A methionine sat at the heart of the binding site on the target, an XRE family transcriptional regulator, offering a greasy foothold among positively charged lysines and an arginine.

The target's sequence: MAITYKPLLKLLVERGMKKMDLRTELSLGPSTIAKFDKGEYVSLEVIEKLCAFFDVQPNDIIEYVKEQEG

The starting design, an 82-residue minibinder: MSFEELMDILRVYLSMAEEADSAREVRIIAIDLLMEIGMMRSPEFDQERLYRHFEEALREVRRAGGDLERAKRIFKRYVEGV

Here is the predicted structure of the unmutated complex.
């Protein structure tokens, strides 16, 4: 997995928000929320929604982590 | 929708219930899940039976009143009963 949602999880804590708030405030589907927990890819449309809601940039939602062989 | 996708969704709802700070929040989560199940269509599971299962879950969660830990235990039991 080269993309992590750790920045999003940190942002939620910083704003005092929970996963249910993603359902209620952004109308994100539960399958989309499952992808954050599983480390799976989401659409750029989802990233845009998160950026707009939190008033941040994409690098505040996702982080690229270079994989190392090892 | 596949059965695996159903279980992924149920795990999300269980996680949300575990984060809840009040029995009221658990009731809201149970209602939201029931609405999501109402929209599901799949040949891999009996949607109508699943809907009735979580209708009963909502009734039992409501009977917990303001008892957060009881509400969480009830909800978890119904998720695990799938």
């Amino acid at each position: 997995m080269a993309i992590t949602y750790k920045p999003l999880l940190k942002l939620l804590v910083e704003r005092g928000m929970k996963k249910m708030d993603l359902r209620t405030e952004l109308s994100l589907g539960p399958s989309t929320i499952a992808k954050f927990d599983k480390g799976e890819y989401v659409s750029l449309e989802v990233i845009e929604k998160l950026c707009a809601f939190f008033d941040v940039q994409p690098n505040d939602i996702i982080e690229y982590v270079k994989e190392q062989e090892g | 929708m596949s059965f695996e996708e159903l279980m992924d969704i149920l795990r999300v709802y269980l996680s949300m219930a575990e984060e809840a700070d009040s029995a009221r929040e658990v009731r809201i989560i149970a209602i939201d899940l029931l609405m999501e199940i109402g929209m599901m269509r799949s040949p891999e599971f009996d949607q109508e039976r699943l809907y009735r299962h979580f209708e009963e879950a909502l009734r039992e969660v409501r009977r917990a009143g303001g008892d957060l830990e009881r509400a969480k235990r009830i909800f978890k039991r119904y998720v695990e009963g799938v």

Every structure here was modelled, and every binding outcome was predicted from those models rather than measured.

The binder presented two helices to the site, covering the target's Met20, Pro30, Ile33 and Ala34 with largely nonpolar side chains and pairing acidic ones with its Lys18, Arg23 and Lys38. Each mutant made two changes to the incumbent, the best binder so far, and was judged against it.

## Mutant 1: Asp8 and Ile29

Methionine went in place of Asp8, which formed a salt bridge with target Lys38, and leucine in place of Ile29, which rested on target Met20. As a result, predicted affinity fell sharply. No reliable bound arrangement emerged. Methionine cannot form a salt bridge, a plausible cost, though this pair alone could not assign blame.

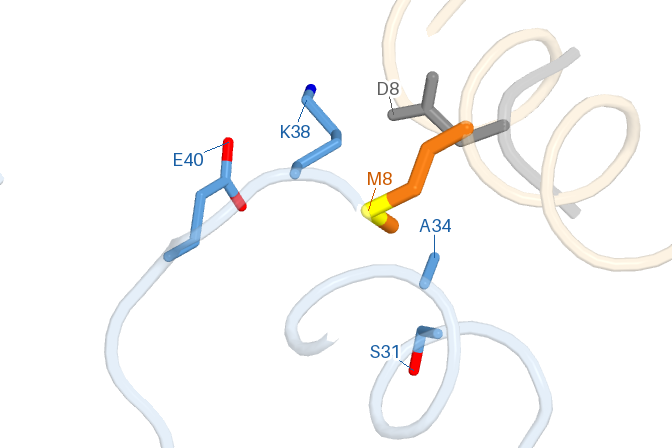
Methionine (orange) in place of binder Asp8 (gray), with target Ser31, Ala34, Lys38 and Glu40 in blue. The close-ups each come from a single predicted structure, whose polar contacts are dashed; some don't hold up in repeat predictions, and the text doesn't count them.

## Mutant 2: Asp8 and Val12

Tyrosine in place of Asp8, the partner of target Lys38, came with glycine in place of Val12, which nestled against target Ile33 and Ala34. Set against this mutant, the incumbent was predicted to be the better binder. The new contacts were uncertain. Beyond the lost charge, glycine may have left a gap and loosened the first helix.

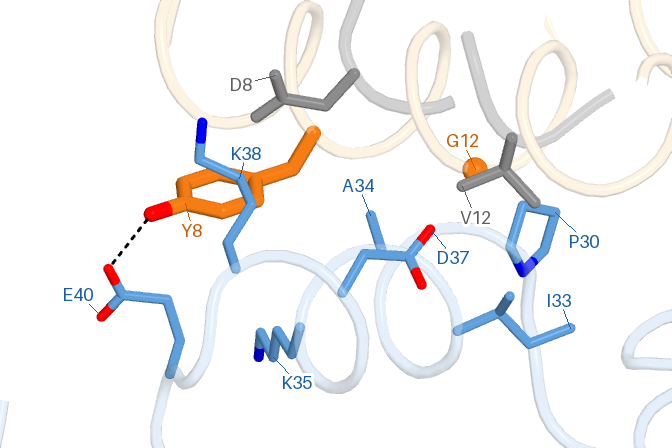
Tyrosine and glycine in place of binder Asp8 and Val12, near target Ile33, Ala34 and Lys38.

## Mutant 3: Ile9 and Met16

Phenylalanine went in place of both Ile9, which touched target Pro30, and Met16, which lay across target Lys19, Met20 and Arg23. The computed outcome for engagement of the target was a loss. The binder could not be placed with confidence, leaving it unclear whether one ring or both were responsible.

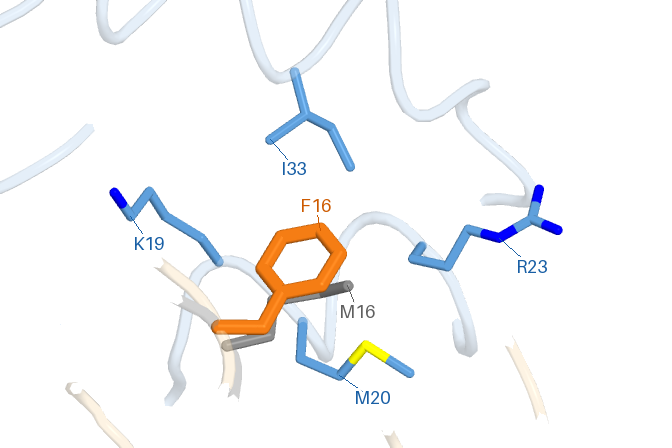
Phenylalanine in place of binder Met16, with target Lys19, Met20, Arg23 and Ile33.

## Mutant 4: Asp8 and Asp32

This mutant had proline in place of Asp8, which paired with target Lys38, and valine in place of Asp32, which touched target Met20 and paired with target Arg23. With these changes, modelled affinity dropped steeply. No dependable complex was found. Two salt-bridging groups were gone, and proline, lacking a backbone hydrogen-bond donor, may also have distorted its helix.

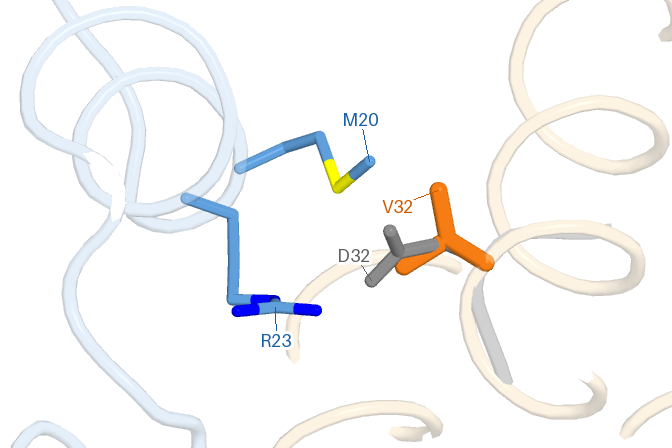
Valine in place of binder Asp32, overlaid on the incumbent's pose beside target Met20 and Arg23.

## Mutant 5: Val12 and Glu36

Serine went in place of Val12, which covered target Ile33 and Ala34, and arginine in place of Glu36, which bridged to target Arg23 and touched target Pro30. Had these changes been adopted, the expected result was a binder far weaker than the incumbent. Its position was unresolved, but serine probably suited the nonpolar patch poorly, and two facing arginines would tend to repel.

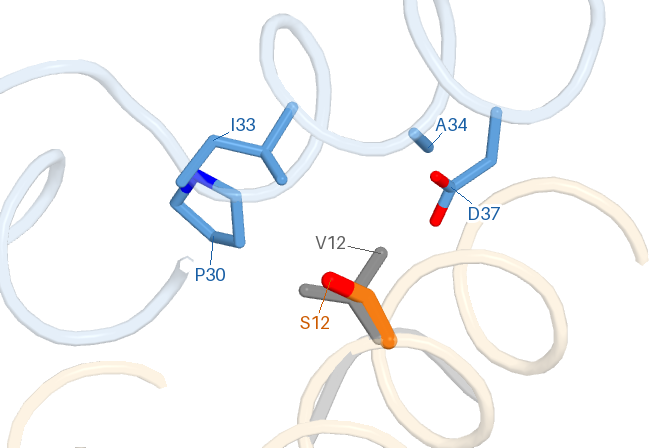
Serine in place of binder Val12, superimposed on the incumbent's pose near target Ile33 and Ala34.

## Mutant 6: Met16 and Glu19

Leucine stood in place of Met16, which spanned target Lys19, Met20 and Arg23. Aspartate stood in place of Glu19, which leaned on target Lys18 and hydrogen-bonded to the backbone of target Lys19. The predicted effect on engagement was a large loss. No contacts could be trusted, though both new side chains were shorter, so reach may have mattered.

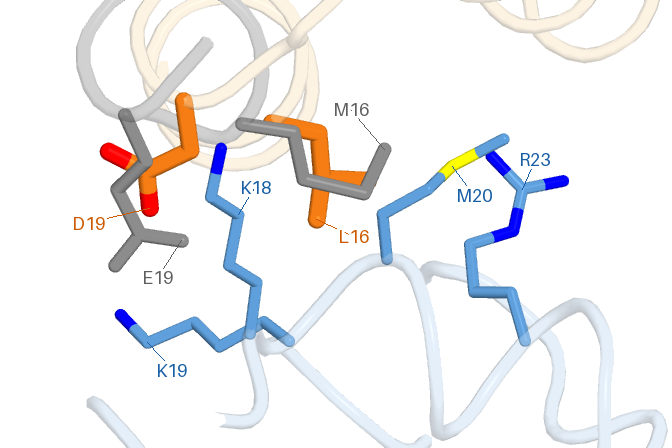
Leucine and aspartate in place of binder Met16 and Glu19, with target Lys18, Lys19, Met20 and Arg23.

## Mutant 7: Ile9 and Ile28

Methionine in place of Ile9, a neighbour of target Pro30, accompanied tyrosine in place of Ile28, which only grazed target Met20. Computed affinity decreased as a result. The methionine still met target Pro30, and the tyrosine lay against target Met20 and Thr24. These contacts did not explain the decline: touching more of the target was no guarantee of improvement.

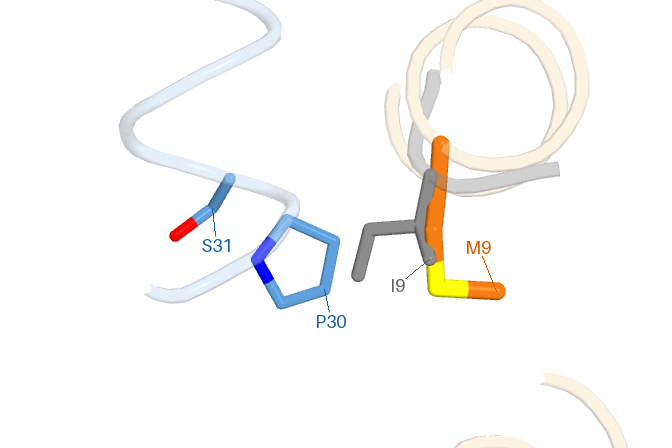
Methionine in place of binder Ile9, beside target Pro30 and Ser31.

## Mutant 8: Glu36 and Arg62

Aspartate went in place of Glu36, which engaged target Arg23 and Pro30, and glutamate in place of Arg62, a third-helix residue with no lasting target contact. In the predicted comparison, the incumbent remained the better binder. The mutant's docking was uncertain. Aspartate kept the charge but, being one carbon shorter, may have reached target Arg23 less easily; the other change could also have contributed.

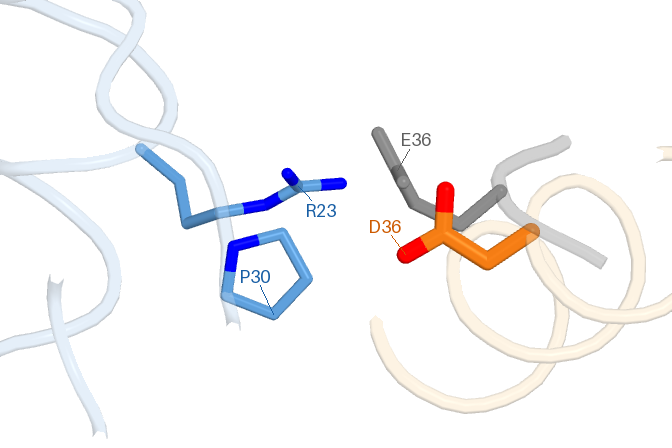
Aspartate in place of binder Glu36, with target Arg23 and Pro30.

## Mutant 9: Glu19 and Ile29

Aspartate in place of Glu19, which met target Lys18 and the backbone of target Lys19, was now paired with leucine in place of Ile29, which sat on target Met20. The modelled outcome for engagement was essentially no change, and the incumbent stayed.

The aspartate lost the hydrogen bond and merely brushed target Lys18. The leucine held on to target Met20, joined by binder Glu25 and Ile28. Either both changes were mild or the added packing offset a loss. This shifted suspicion toward the changes at binder Asp8 in mutant 1 and Met16 in mutant 6.

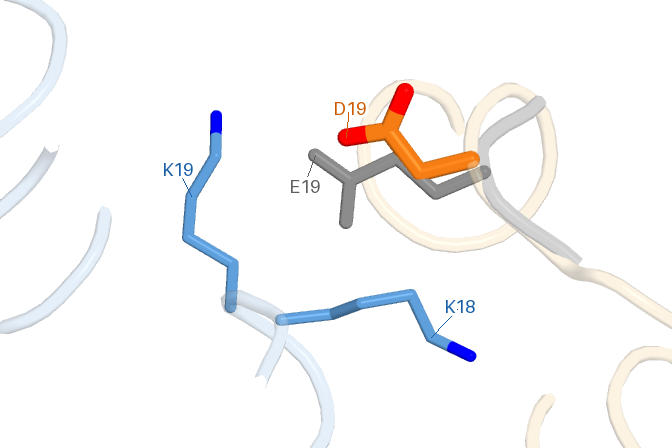
Aspartate in place of binder Glu19, beside target Lys18 and Lys19.

## Mutant 10: Met16 and Glu36

Arginine went in place of Met16, which contacted target Lys19, Met20 and Arg23, and leucine in place of Glu36, a salt-bridge partner of that same Arg23. In consequence, predicted affinity fell a long way. No convincing complex emerged. Adding a positive charge and removing a negative one probably clashed with this basic surface.

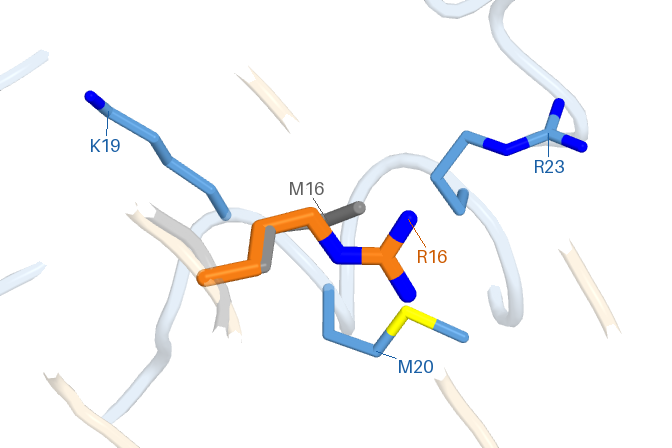
Arginine in place of binder Met16, laid over the incumbent's pose with target Lys19, Met20 and Arg23.

## Mutant 11: Glu19 and Glu36

Glutamine stood in place of Glu19, next to target Lys18 and Lys19, and leucine in place of Glu36, next to target Arg23 and Pro30. If adopted, the pair was expected to bind less well than the incumbent. The geometry remained unsettled. Both changes removed negative charge, which likely reduced attraction to the site.

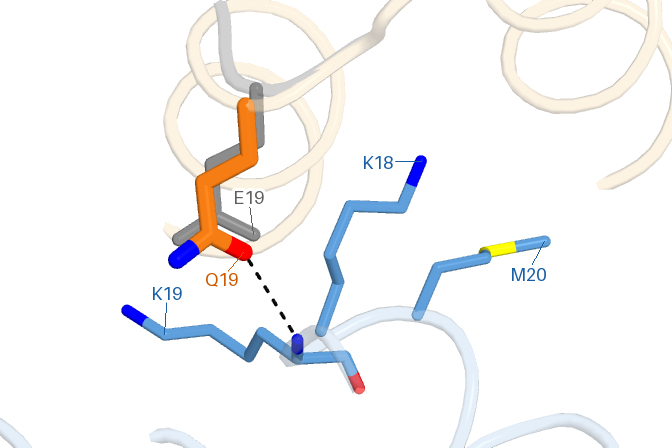
Glutamine in place of binder Glu19, near target Lys18, Lys19 and Met20.

## Mutant 12: Asp21 and Asp32

Methionine went in place of Asp21, a loop residue paired with target Lys18, and tyrosine in place of Asp32, which met target Met20 and Arg23. The outcome for engagement was a heavy predicted loss. The model gave no firm placement. Two more salt-bridging acids had been removed, and the bulky ring may have been hard to accommodate.

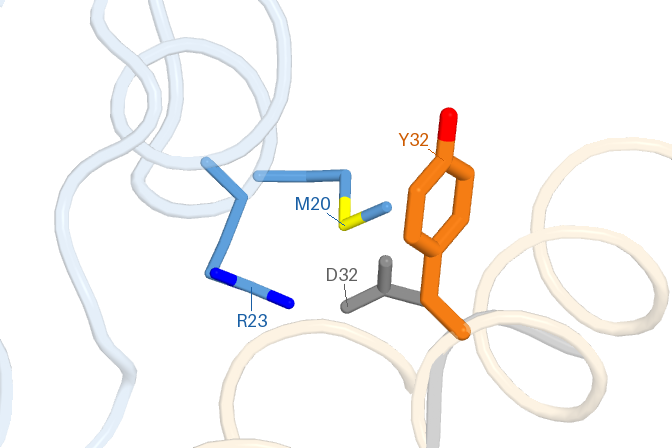
Tyrosine in place of binder Asp32, overlaid on the incumbent's pose near target Met20 and Arg23.

## Mutant 13: Met16 and Ile28

Isoleucine in place of Met16, which stretched over target Lys19, Met20 and Arg23, came with leucine in place of Ile28, at the fringe of target Met20. As a result, computed affinity decreased greatly. New contacts could not be assigned. Both changes preserved nonpolar character, so shape was the likelier issue: isoleucine branches near the backbone and may not have extended far enough.

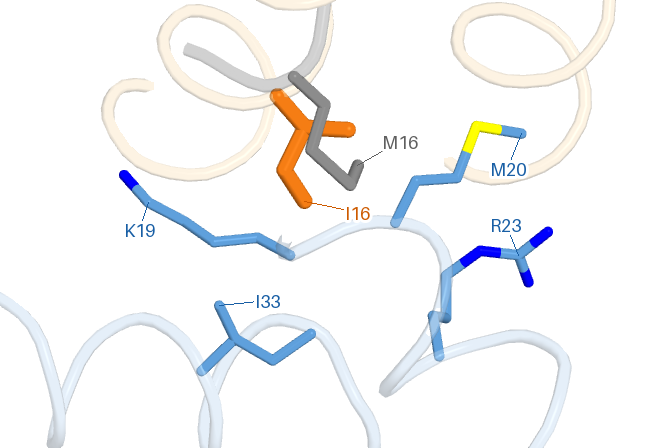
Isoleucine in place of binder Met16, with target Lys19, Met20, Arg23 and Ile33.

## Mutant 14: Gly38 and Gly81

Arginine went in place of both Gly38, in the binder's second helix, and Gly81, in its fourth. Neither glycine touched the target consistently. With these changes, the incumbent was predicted to be outperformed, and the mutant took over, carrying both arginines forward.

Neither arginine made a stable target contact, so the interface offered no explanation. Glycine's flexibility disfavors helices, and replacing it may have steadied the fold.

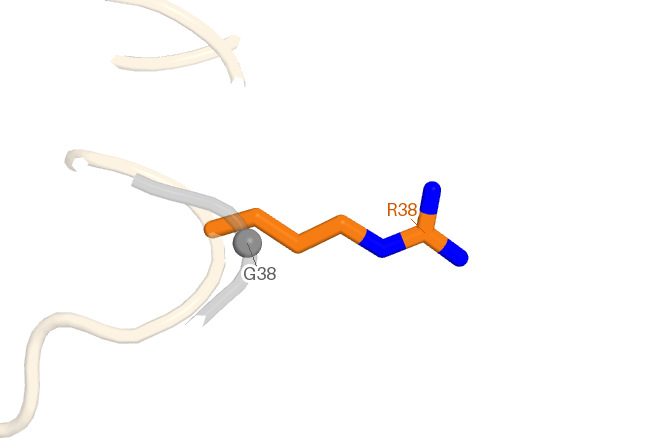
Arginine in place of binder Gly38, with no target residue near enough to draw.

## Mutant 15: Phe3 and Ile74

The new incumbent received leucine in place of Phe3, in the first helix, and valine in place of Ile74, in the fourth. Neither original residue had a persistent target contact. The computed outcome for engagement was an improvement, and both changes were kept.

The new side chains also stayed off the target, but binder Glu4 gained a salt bridge to target Lys38. A small repacking within the binder may have positioned the first helix more favorably.

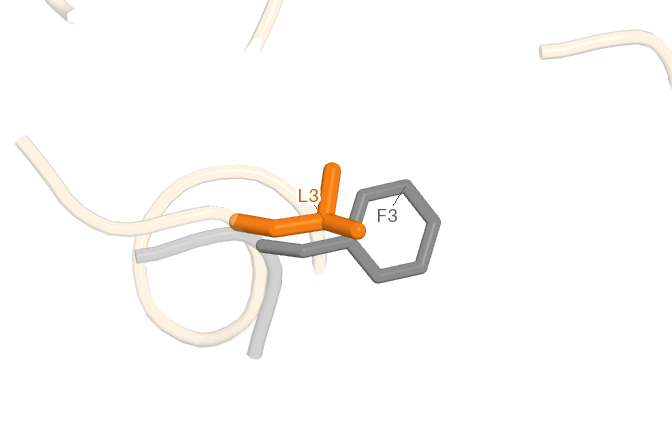
Leucine in place of binder Phe3, with no target residue close enough to show.

## Mutant 16: Ser15 and Ile29

Alanine went in place of Ser15, which hydrogen-bonded to target Lys19, and leucine in place of Ile29, which pressed against target Met20. Predicted affinity dropped sharply as a result.

The alanine scarcely reached target Lys19. Target Met20 kept its contact with the leucine and gained binder Glu25 and Ile28, but lost binder Asp32. Since this leucine had been tolerated in mutant 9, the alanine or the combination seemed responsible, though the missing hydrogen bond need not have been the cause.

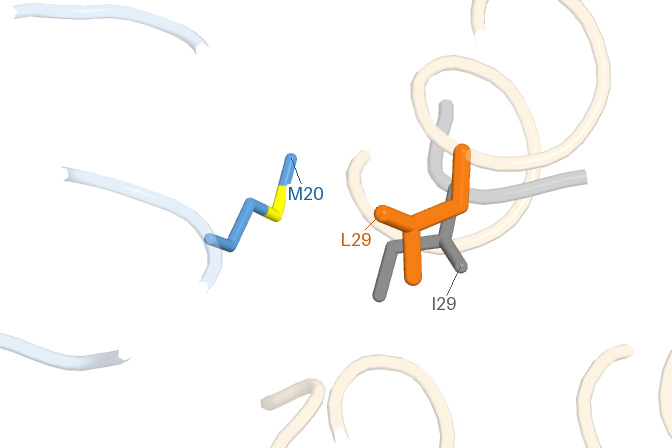
Leucine in place of binder Ile29, beside target Met20.

## Mutant 17: Met16 and Glu18

Phenylalanine went in place of Met16, which in this incumbent touched target Lys19 and Met20, and tyrosine in place of Glu18, which had no regular target contact. Once these changes were made, the incumbent was surpassed in predicted binding, and both were carried forward.

The phenylalanine kept the methionine's contacts and added target Arg23 and Ile33, while the tyrosine found no steady partner. The broad ring plausibly filled the space better, although neither change was tested alone, and the same ring had accompanied a loss in mutant 3, with a different partner and background. Binder Ser15 lost its hydrogen bond to target Lys19, suggesting that this bond was dispensable here.

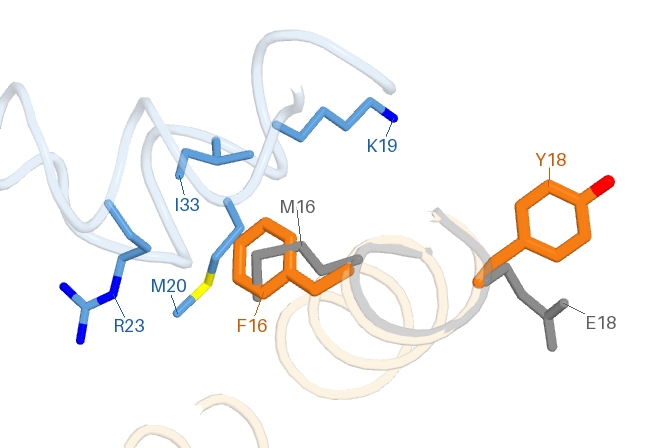
Phenylalanine and tyrosine in place of binder Met16 and Glu18, with target Lys19, Met20, Arg23 and Ile33.

## Mutant 18: Tyr13 and Glu19

Serine stood in place of Tyr13, which lay on target Pro30, and lysine in place of Glu19, which met target Lys18 and the backbone of target Lys19. The modelled effect on engagement was a large loss. No trustworthy arrangement was found. Serine probably left the proline uncovered, while lysine brought positive charge toward two target lysines.

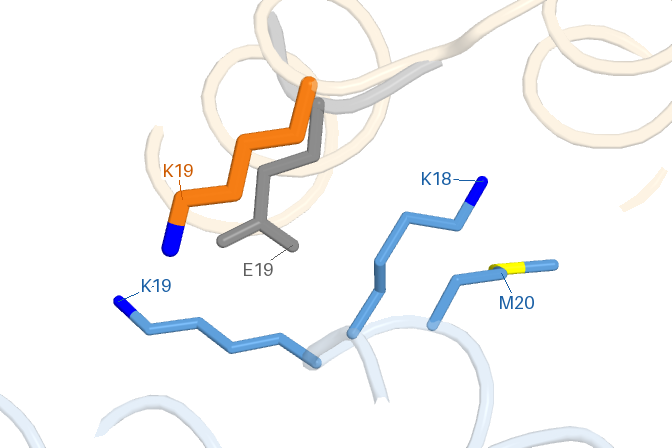
Lysine in place of binder Glu19, superimposed on the incumbent's pose with target Lys18, Lys19 and Met20.

## Mutant 19: Ile9 and Tyr13

Valine in place of Ile9 and isoleucine in place of Tyr13 altered two residues that both rested on target Pro30. As a result, expected affinity fell steeply. The binding geometry was uncertain. Both side chains became smaller, and the flat aromatic face, which often packs well against proline, may have been missed.

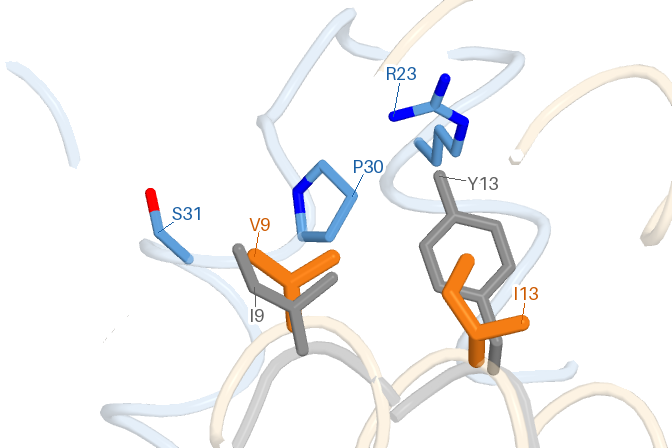
Valine and isoleucine in place of binder Ile9 and Tyr13, near target Arg23, Pro30 and Ser31.

## The resulting design

The best design overall was mutant 17, predicted to bind far better than the start. It carried Leu3, Phe16, Tyr18, Arg38, Val74 and Arg81, and its interface was modelled with confidence.

Its sequence: MSLEELMDILRVYLSFAYEADSAREVRIIAIDLLMEIRMMRSPEFDQERLYRHFEEALREVRRAGGDLERAKRVFKRYVERV

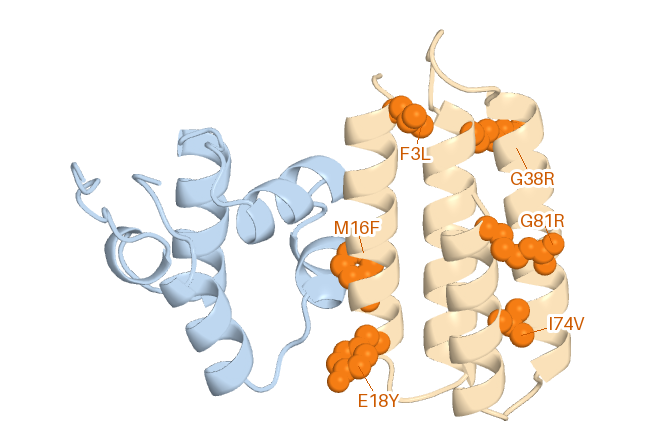
The whole final complex, with the target pale blue, the binder pale orange and side chains that differ from the start as orange spheres.

## What the target wanted

The predictions favored a nonpolar centre. Binder Ile9 and Tyr13 covered target Pro30, binder Val12 met target Ile33 and Ala34, and binder Ile29 sat on target Met20. At binder position 16, methionine served and phenylalanine featured in the best design, whereas mutants with leucine, isoleucine or arginine there fared far worse.

Around that centre, they favored an acidic rim: binder Asp8 for target Lys38, binder Glu19, Asp21 and Glu25 around target Lys18, and binder Asp32 and Glu36 for target Arg23. Changes away from the interface, including replacing helical glycines, also brought predicted gains.

Because changes came in pairs, these preferences remained inferences. Taken together, the predictions favored keeping both centre and rim intact, and argued against removing the rim's acids, aiming positive charges at the basic site, shrinking the side chains over target Pro30, Ile33 and Ala34, or putting proline or glycine into the binder's first helix.